Side chains at the interface of a minibinder and a restriction enzyme domain protein

How does a small helical protein hold on to a surface where greasy and charged side chains lie side by side? Covering the greasy ones is generally favorable, but a charge taken out of water needs a partner in return. That was the problem posed by our target, a Type I restriction enzyme R protein N-terminal domain-containing protein, at a site spanning helices, strands and loops.

The target had this sequence: MELKDEIGQFAVRIKKMLPQVQSEDLTRNALVMPFIQILGFDPSEVQSEAVLDFGVKKSKKVDYTIMKDGEPTILVECKHHNDNLDIHDSRLSKYFRKTKAKYGLLTNGLVYRFYTEKMVRSKKNQEPLFEFKITDTKAAIIAKMIEDHKDYFNVDQKTNVAS

The 67-residue minibinder started from this one: SEAERRVRRLLRQLRRAREAGDVDRALEIIRQALAILAKSDEPEMIRILKRVYPLYIEDLQREIDQQ

Structure prediction before any mutation:
């Protein structure tokens, strides 16, 4: 199945399930993680972090970290699907100082905004490298954007079969 | 900077490709420009990115429409 078809089918499912996604936890698990897998990341390549509210001050990490060869590569921050996305209110800038990850993803499960570490350093920049809204942007366009930014994902072409 | 000079040259080439209606060439040029822009935190390069992004979306749509 081509990437555009997977994205298109997922967008239809999102529209049906969205009224039932009432929390940030559900946004992460029902919207964001399934999409990360559609992009070709194996579950073993994705490290998730839980935020603990019982006085644990170590919960300053991002929601997911996409790993390559044991190293963090993409930092992922998830918001509730009703939230606006503001890169300067995100935890991404803090975590870029603590890791060698070069890329960031800020998302509410519907809108996906992709940044480089250097772009997040620009204090006045709100513009991502690229973005889309999974329910509004044509699936074929999303797929082409993903294909055009393979260096951002830095992953084997899992959907390619050697001929 | 060298990166800014390279991007300005690409933008001139992009204008010519778009005027010629050469969607494949325009997208090739845009991809090269985006790769350079992605590696910069310079304010001018970020402003250029804002100008290029709408053209990228338009030309992606045109590529799809050619199918």
């Amino acid at each position: 199945m081509e990437l555009k078809d997977e994205i298109g089918q997922f967008a239809v499912r999102i529209k049906k399930m969205l009224p039932q996604v009432q929390s940030e936890d559900l946004t992460r698990n029902a919207l964001v993680m399934p999409f990360i897998q559609i992009l070709g990341f194996d579950p073993s390549e994705v490290q998730s972090e839980a935020v603990l509210d019982f006085g644990v001050k170590k919960s300053k990490k991002v929601d997911y970290t996409i790993m390559k060869d044991g190293e963090p590569t993409i930092l992922v921050e998830c918001k509730h699907h009703n939230d606006n996305l503001d890169i300067h209110d995100s935890r991404l800038s803090k975590y870029f100082r603590k890791t060698k990850a070069k890329y960031g993803l800020l998302t509410n499960g519907l809108v996906y905004r992709f940044y480089t570490e250097k772009m997040v350093r620009s204090k006045k920049n709100q513009e991502p490298l690229f973005e889309f809204k999974i329910t509004d942007t044509k699936a074929a366009i999303i797929a082409k954007m993903i294909e055009d930014h393979k260096d951002y994902f830095n992953v084997d072409q899992k959907t390619n079969v050697a001929s | 900077s060298e990166a800014e000079r390279r991007v300005r040259r690409l933008l001139r080439q992009l204008r010519r490709a778009r005027e010629a209606g050469d969607v494949d060439r325009a997208l090739e040029i845009i991809r090269q420009a985006l790769a350079i822009l992605a590696k910069s935190d310079e304010p001018e390069m970020i402003r250029i990115l804002k100008r290029v992004y709408p053209l990228y979306i338009e030309d992606l749509q045109r590529e799809i429409d050619q199918q």

The binder met the target with its second and third helices and the loop between them. Each variant was made from the running best and compared with it. All the structures and effects on binding that follow were computed predictions, and none was measured.

Let us begin with Y56W, in the binder's third helix, which was classed as a large loss of predicted affinity. The tyrosine had rested against target M145, D148 and H149 and made a hydrogen bond to D148. With tryptophan, the binder could not be placed reliably. A bulkier ring without the hydroxyl may have spoiled both the fit and the bond.

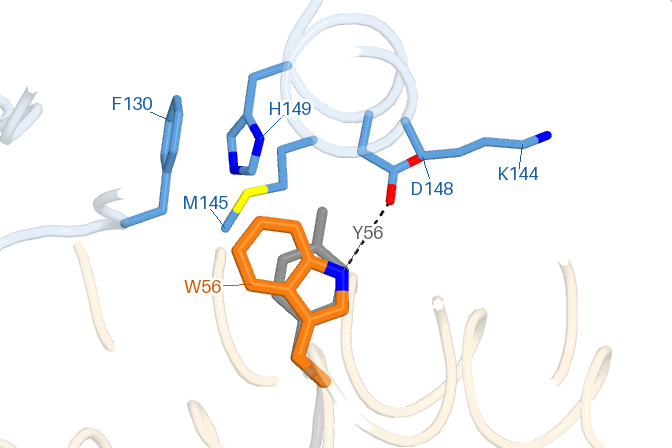
Y56W, with the old side chain in gray, the new one in orange, and target residues including M145, D148 and H149 in blue. Throughout, dashed lines are the polar contacts of just the one model drawn; some don't hold up in repeat predictions, and the text doesn't count them.

L60F, a turn farther along, was predicted to make a much poorer binder than the running best. Leucine had lain against target K144, whose long hydrocarbon stem can serve as a nonpolar surface. Phenylalanine gave no trustworthy complex, perhaps because a broad, rigid ring did not fit there.

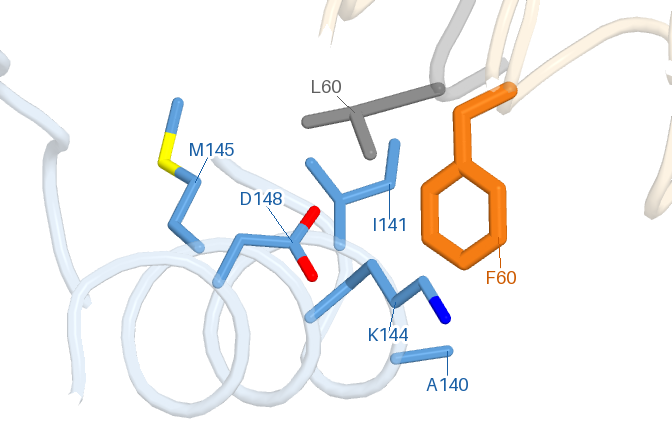
L60F, with target I141, K144 and M145.

The Q61D variant, also in the third helix, was predicted to keep about the same affinity. Glutamine had touched target K138 and hydrogen-bonded to it. Aspartate formed a salt bridge with that lysine and touched target I141, while binder Y56 lost its packing against target D148. The gains and losses may have cancelled, and Q61 stayed.

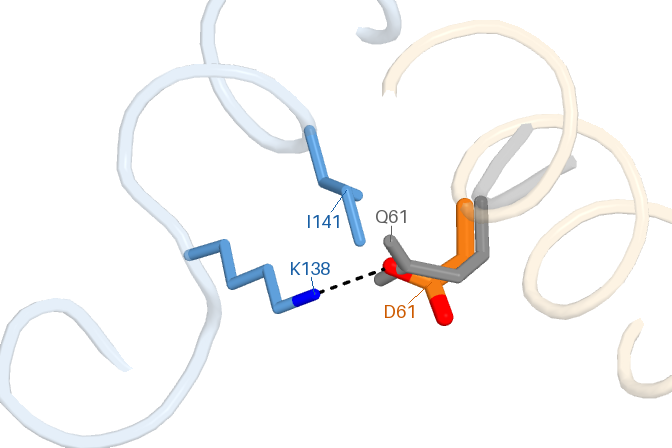
Q61D, with target K138 and I141.

For I57V, in the same helix, predicted affinity went up. Isoleucine had packed against target M145, whereas valine, one carbon smaller, only grazed it. Less contact does not by itself explain a gain, though the smaller side chain may have let the helix settle more comfortably. I57V was carried forward as the running best.

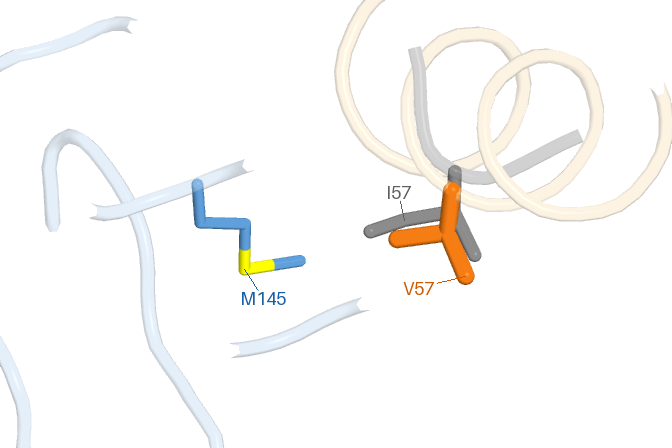
I57V, with target M145.

Variant S40F, in the loop between the binder's second and third helices, gave a large predicted loss of affinity. Serine had only brushed target K118 and M119, yet with phenylalanine the docking became uncertain. Such faint contacts hardly explain the loss, so the cause may have lain within the loop.

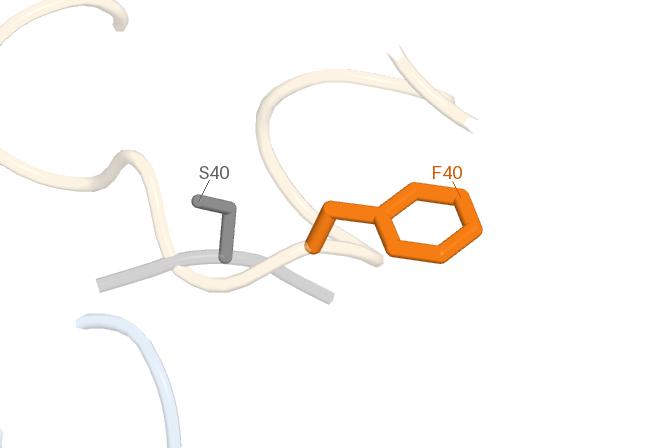
S40F laid onto the earlier design's pose, with no target residue near enough to draw.

With R31Y applied in the second helix, modelled binding was sharply reduced. Arginine had lain against target D148 and formed a salt bridge with it, and the tyrosine variant had no dependable bound arrangement. A neutral ring cannot balance a carboxylate, which suggested that the positive charge mattered.

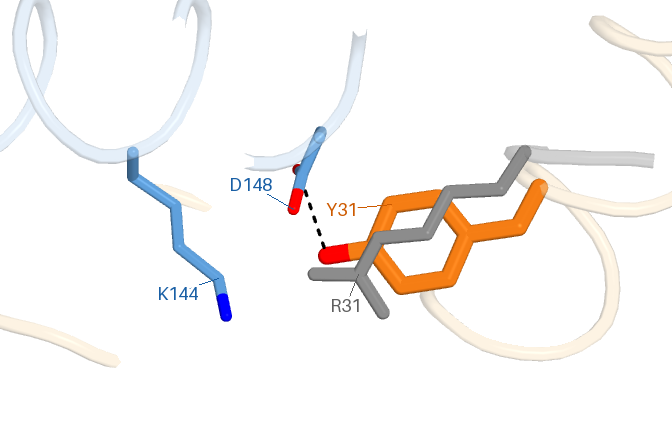
R31Y, with target K144 and D148.

The prediction classed Y56T as strongly affinity-reducing. The native ring had covered target M145 and H149 while bonding to D148, and threonine left the binder's position unresolved. Threonine also has a hydroxyl, but holds it close to the backbone, probably too far from the aspartate, and it offers much less packing surface.

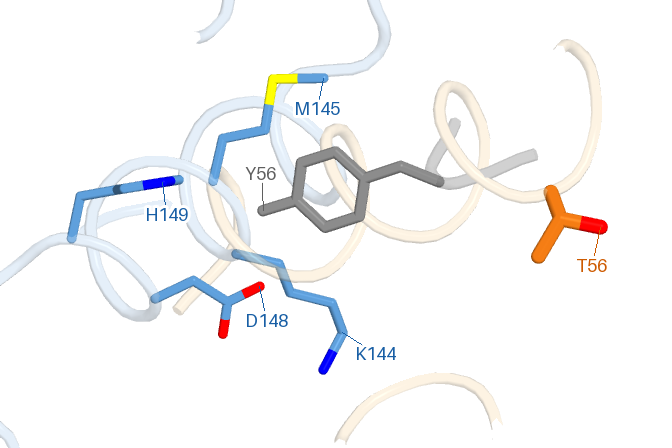
Y56T laid onto the earlier design's pose, with target M145, D148 and H149.

I64Y, near the end of the third helix, was expected to bind more weakly than the running best. Isoleucine had nestled against target A140, I141 and K144. Tyrosine kept A140 and reached K138, but gave up the other two. New contacts elsewhere, from binder D41, L49 and L60 to target K118, M119 and I141 respectively, did not make up the difference. This patch seemed to suit a compact aliphatic group.

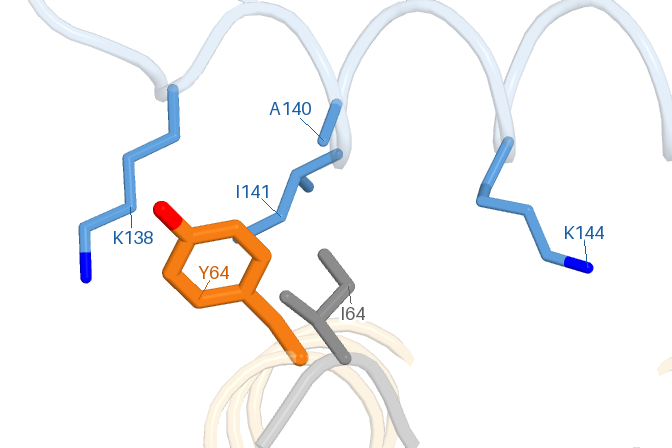
I64Y, with target K138, A140, I141 and K144.

The A38S variant, in the second helix, lost much of its predicted affinity. Alanine had sat against target L129, with its backbone hydrogen-bonded to target T116. Serine yielded no convincing complex. It has the same backbone groups, so the likelier problem was a polar hydroxyl pressed against a leucine.

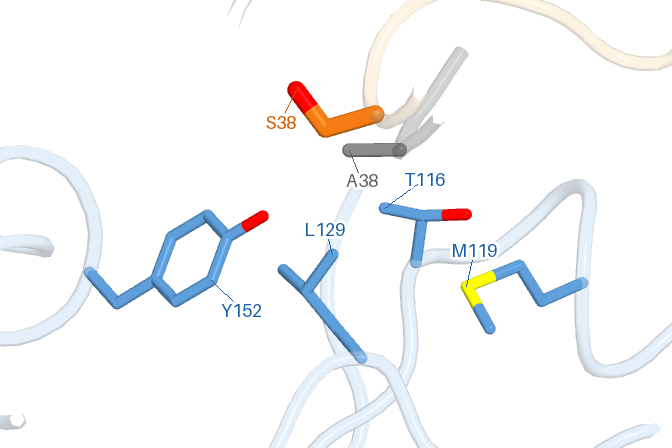
A38S, with target T116, M119, L129 and Y152.

For I64F, computed affinity fell steeply. Where isoleucine had engaged target A140, I141 and K144, phenylalanine produced no reliable placement. Both aromatic replacements had now fared worse, which pointed to the ring's size or shape more than to tyrosine's hydroxyl. The contacts did not explain why phenylalanine cost more.

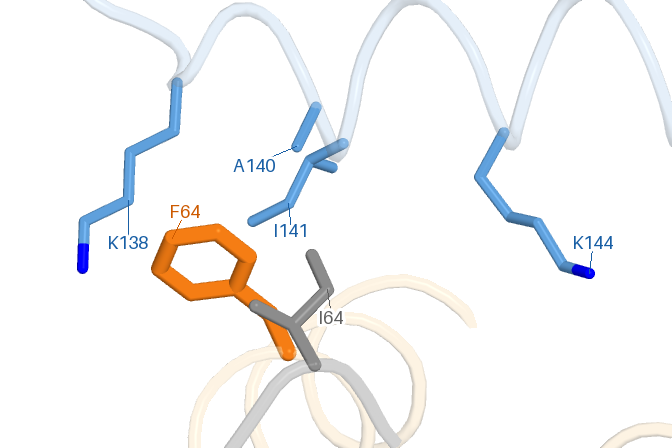
I64F, with target K138, A140, I141 and K144.

Variant Y56R led to a large predicted loss. Arginine could in principle pair with target D148, the tyrosine's hydrogen-bond partner, but no credible bound structure emerged. A flexible, charged chain was apparently a poor substitute for a ring lying against target M145 and H149.

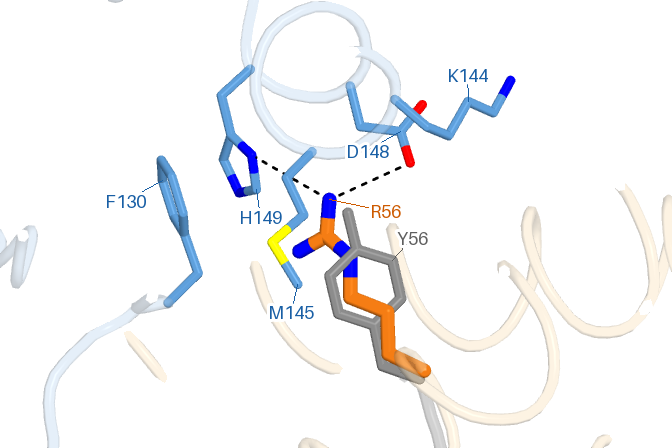
Y56R, with target F130, M145, D148 and H149.

With S40A in the binder's loop, predicted binding was greatly reduced. Again the complex was poorly defined, although serine had scarcely reached target K118 and M119. Alanine is small, so bulk could not explain both results at this position. Both mutations removed the hydroxyl, which may have helped to shape the loop, as serines near helix ends often do.

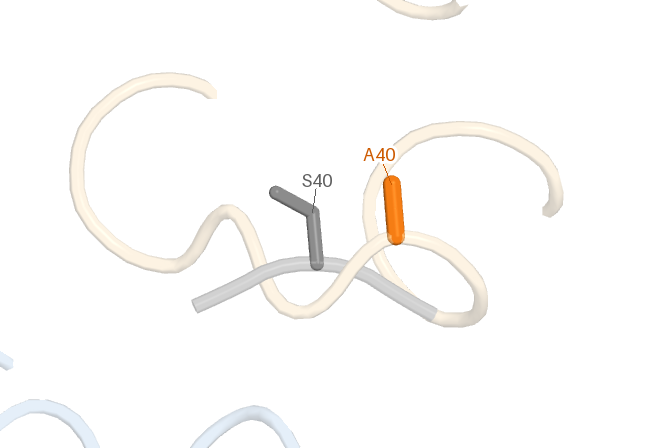
S40A laid onto the earlier design's pose, with no target residue near enough to draw.

K50R, in the third helix, was classed as affinity-reducing in the prediction. Lysine had leaned on target E127, and arginine did the same, while binder D41 gained a contact with target K118. Charge and partner were both unchanged, and the contacts left this loss unexplained.

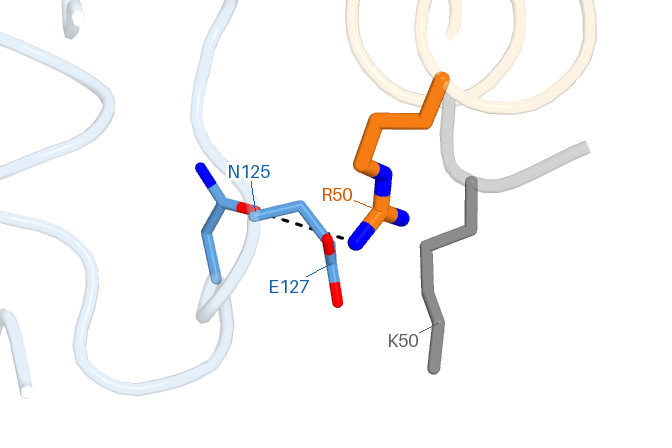
K50R, with target N125 and E127.

Next door, L49W was predicted to make a poorer binder than the running best. Leucine had met target L129 in a simple hydrophobic pairing, and with tryptophan the binding geometry was in doubt. The indole is also largely nonpolar, so size or shape was the more plausible difficulty.

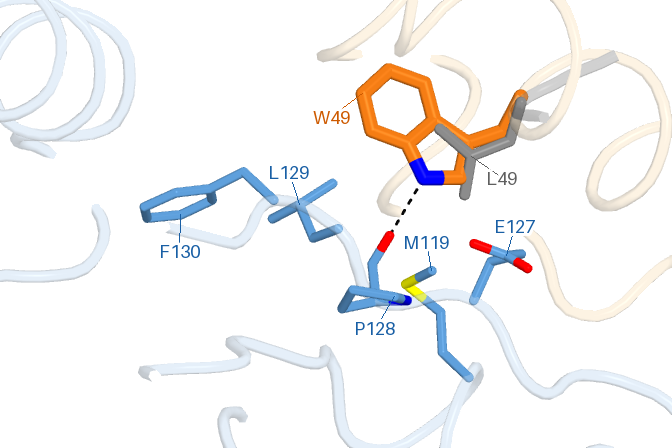
L49W, with target M119, E127 and L129.

The L34V variant, in the second helix, lost predicted affinity. Leucine and valine alike only skimmed target L129 and H149. Target K118 even gained a backbone hydrogen bond from binder K39 and a contact with binder D41, so the interface offered no clear reason. One possibility was that valine, branched close to the backbone, suited the helix less well.

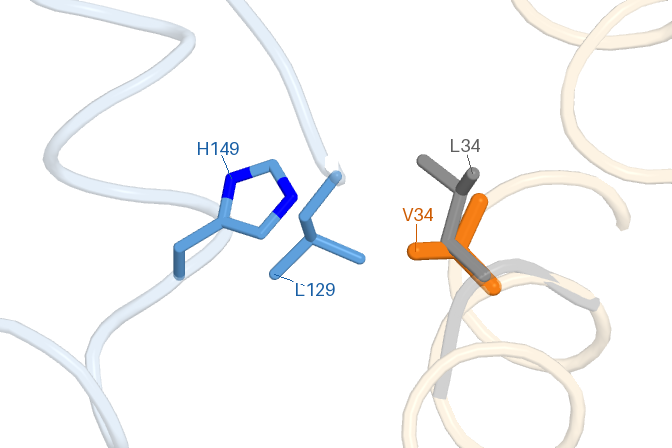
L34V, with target L129 and H149.

When Y56W was tried again, now alongside V57, predicted affinity dropped sharply. Tyrosine's contacts with target M145, D148 and H149 once more gave way to an uncertain complex. Trimming the neighboring side chain had evidently not made the indole acceptable.

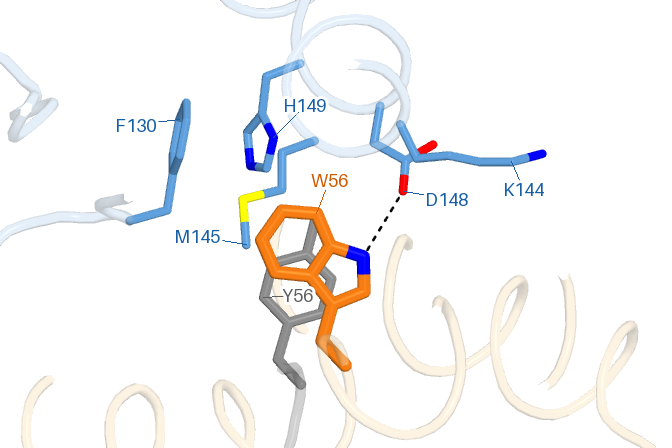
Y56W in the V57 background, with target M145, D148 and H149.

Variant K39E, at the end of the second helix, brought a predicted gain in affinity. Lysine had made glancing contact with target K118, and glutamate lightly touched both K118 and T116. With so little packing involved, the likely cause was electrostatic, since a positive charge near a target lysine had become a negative one. K39E joined I57V in the running best.

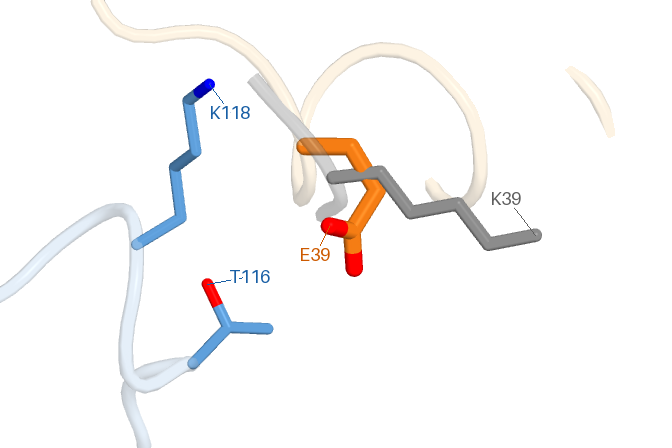
K39E, with target T116 and K118.

With Y53R applied in the third helix, modelled binding was enhanced. Tyrosine had packed against target F130 and M145 and hydrogen-bonded to the backbone of E131. Arginine instead lay along target E127, P128 and L129, forming salt bridges with E127 and E131 and a hydrogen bond to the backbone of P128. Binder L49 also gained contact with target L129, and binder L60 with target I141. A long, positive hydrogen-bond donor seemed well matched to this acidic stretch, and the mutation was kept.

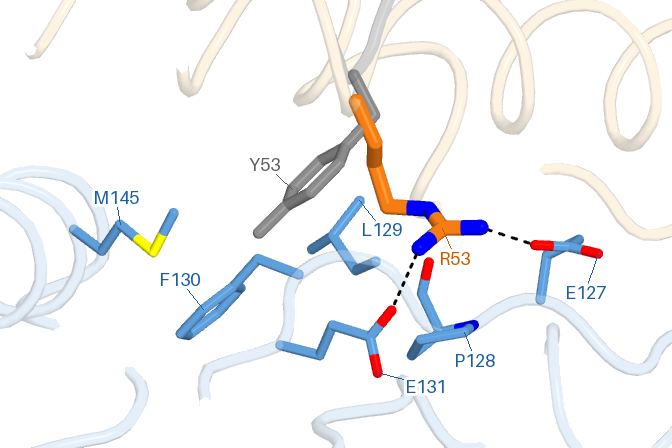
Y53R, with target E127, P128, L129, F130, E131 and M145.

L60K was classed as a large loss of predicted affinity. In the running best, leucine covered target I141, K144 and M145. Lysine kept only K144 of these and formed a salt bridge with target D148, while binder R31 lost its packing against that aspartate. The new ion pair apparently could not repay the lost hydrophobic contact, and it may have competed with R31.

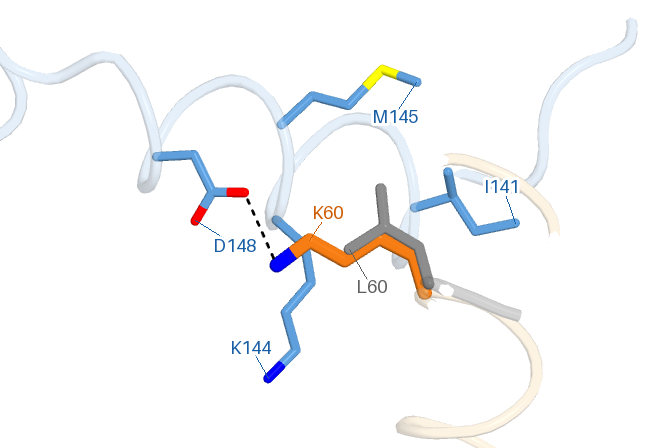
L60K, with target I141, K144, M145 and D148.

The best design overall was therefore K39E/Y53R/I57V. It was predicted to bind far better than the start, with a confidently modelled interface in which binder E39 formed a salt bridge with target K118.

Its sequence was: SEAERRVRRLLRQLRRAREAGDVDRALEIIRQALAILAESDEPEMIRILKRVRPLYVEDLQREIDQQ

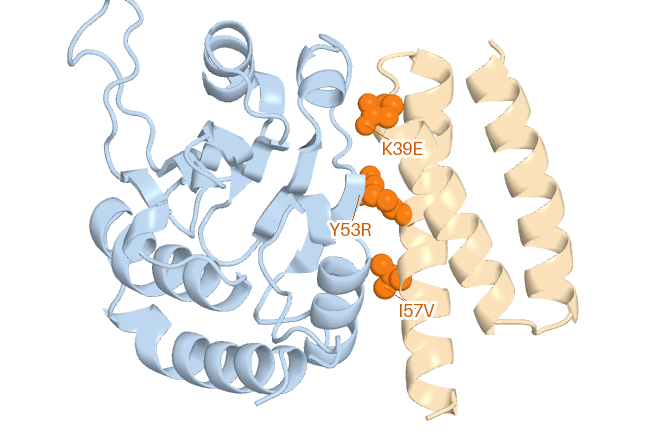
The whole final complex, with the target in pale blue, the binder in pale orange, and the K39E, Y53R and I57V side chains as orange spheres.

So what did this target want from a binder? The predictions favored modest aliphatic side chains over its nonpolar patches: binder L34, A38 and L49 around target L129, and binder L60 and I64 along the target helix bearing I141 and K144. At binder position 57, valine was preferred to isoleucine. At position 56, tyrosine outperformed every replacement tried, probably because it combined a ring against target M145 and H149 with a hydrogen bond to D148.

Around that packing, the predictions favored complementary charges: binder R31 facing target D148, binder E39 facing target K118, and binder R53 between target E127 and E131. They also favored keeping serine at binder position 40 and lysine at 50, for reasons the contacts left open, while position 61 accepted either glutamine or aspartate opposite target K138.

The changes to avoid in the binder, by these predictions, were aromatic rings at 31, 49, 60 and 64, a hydroxyl at 38, valine at 34, and lysine at 60, where a new salt bridge came at the expense of hydrophobic packing.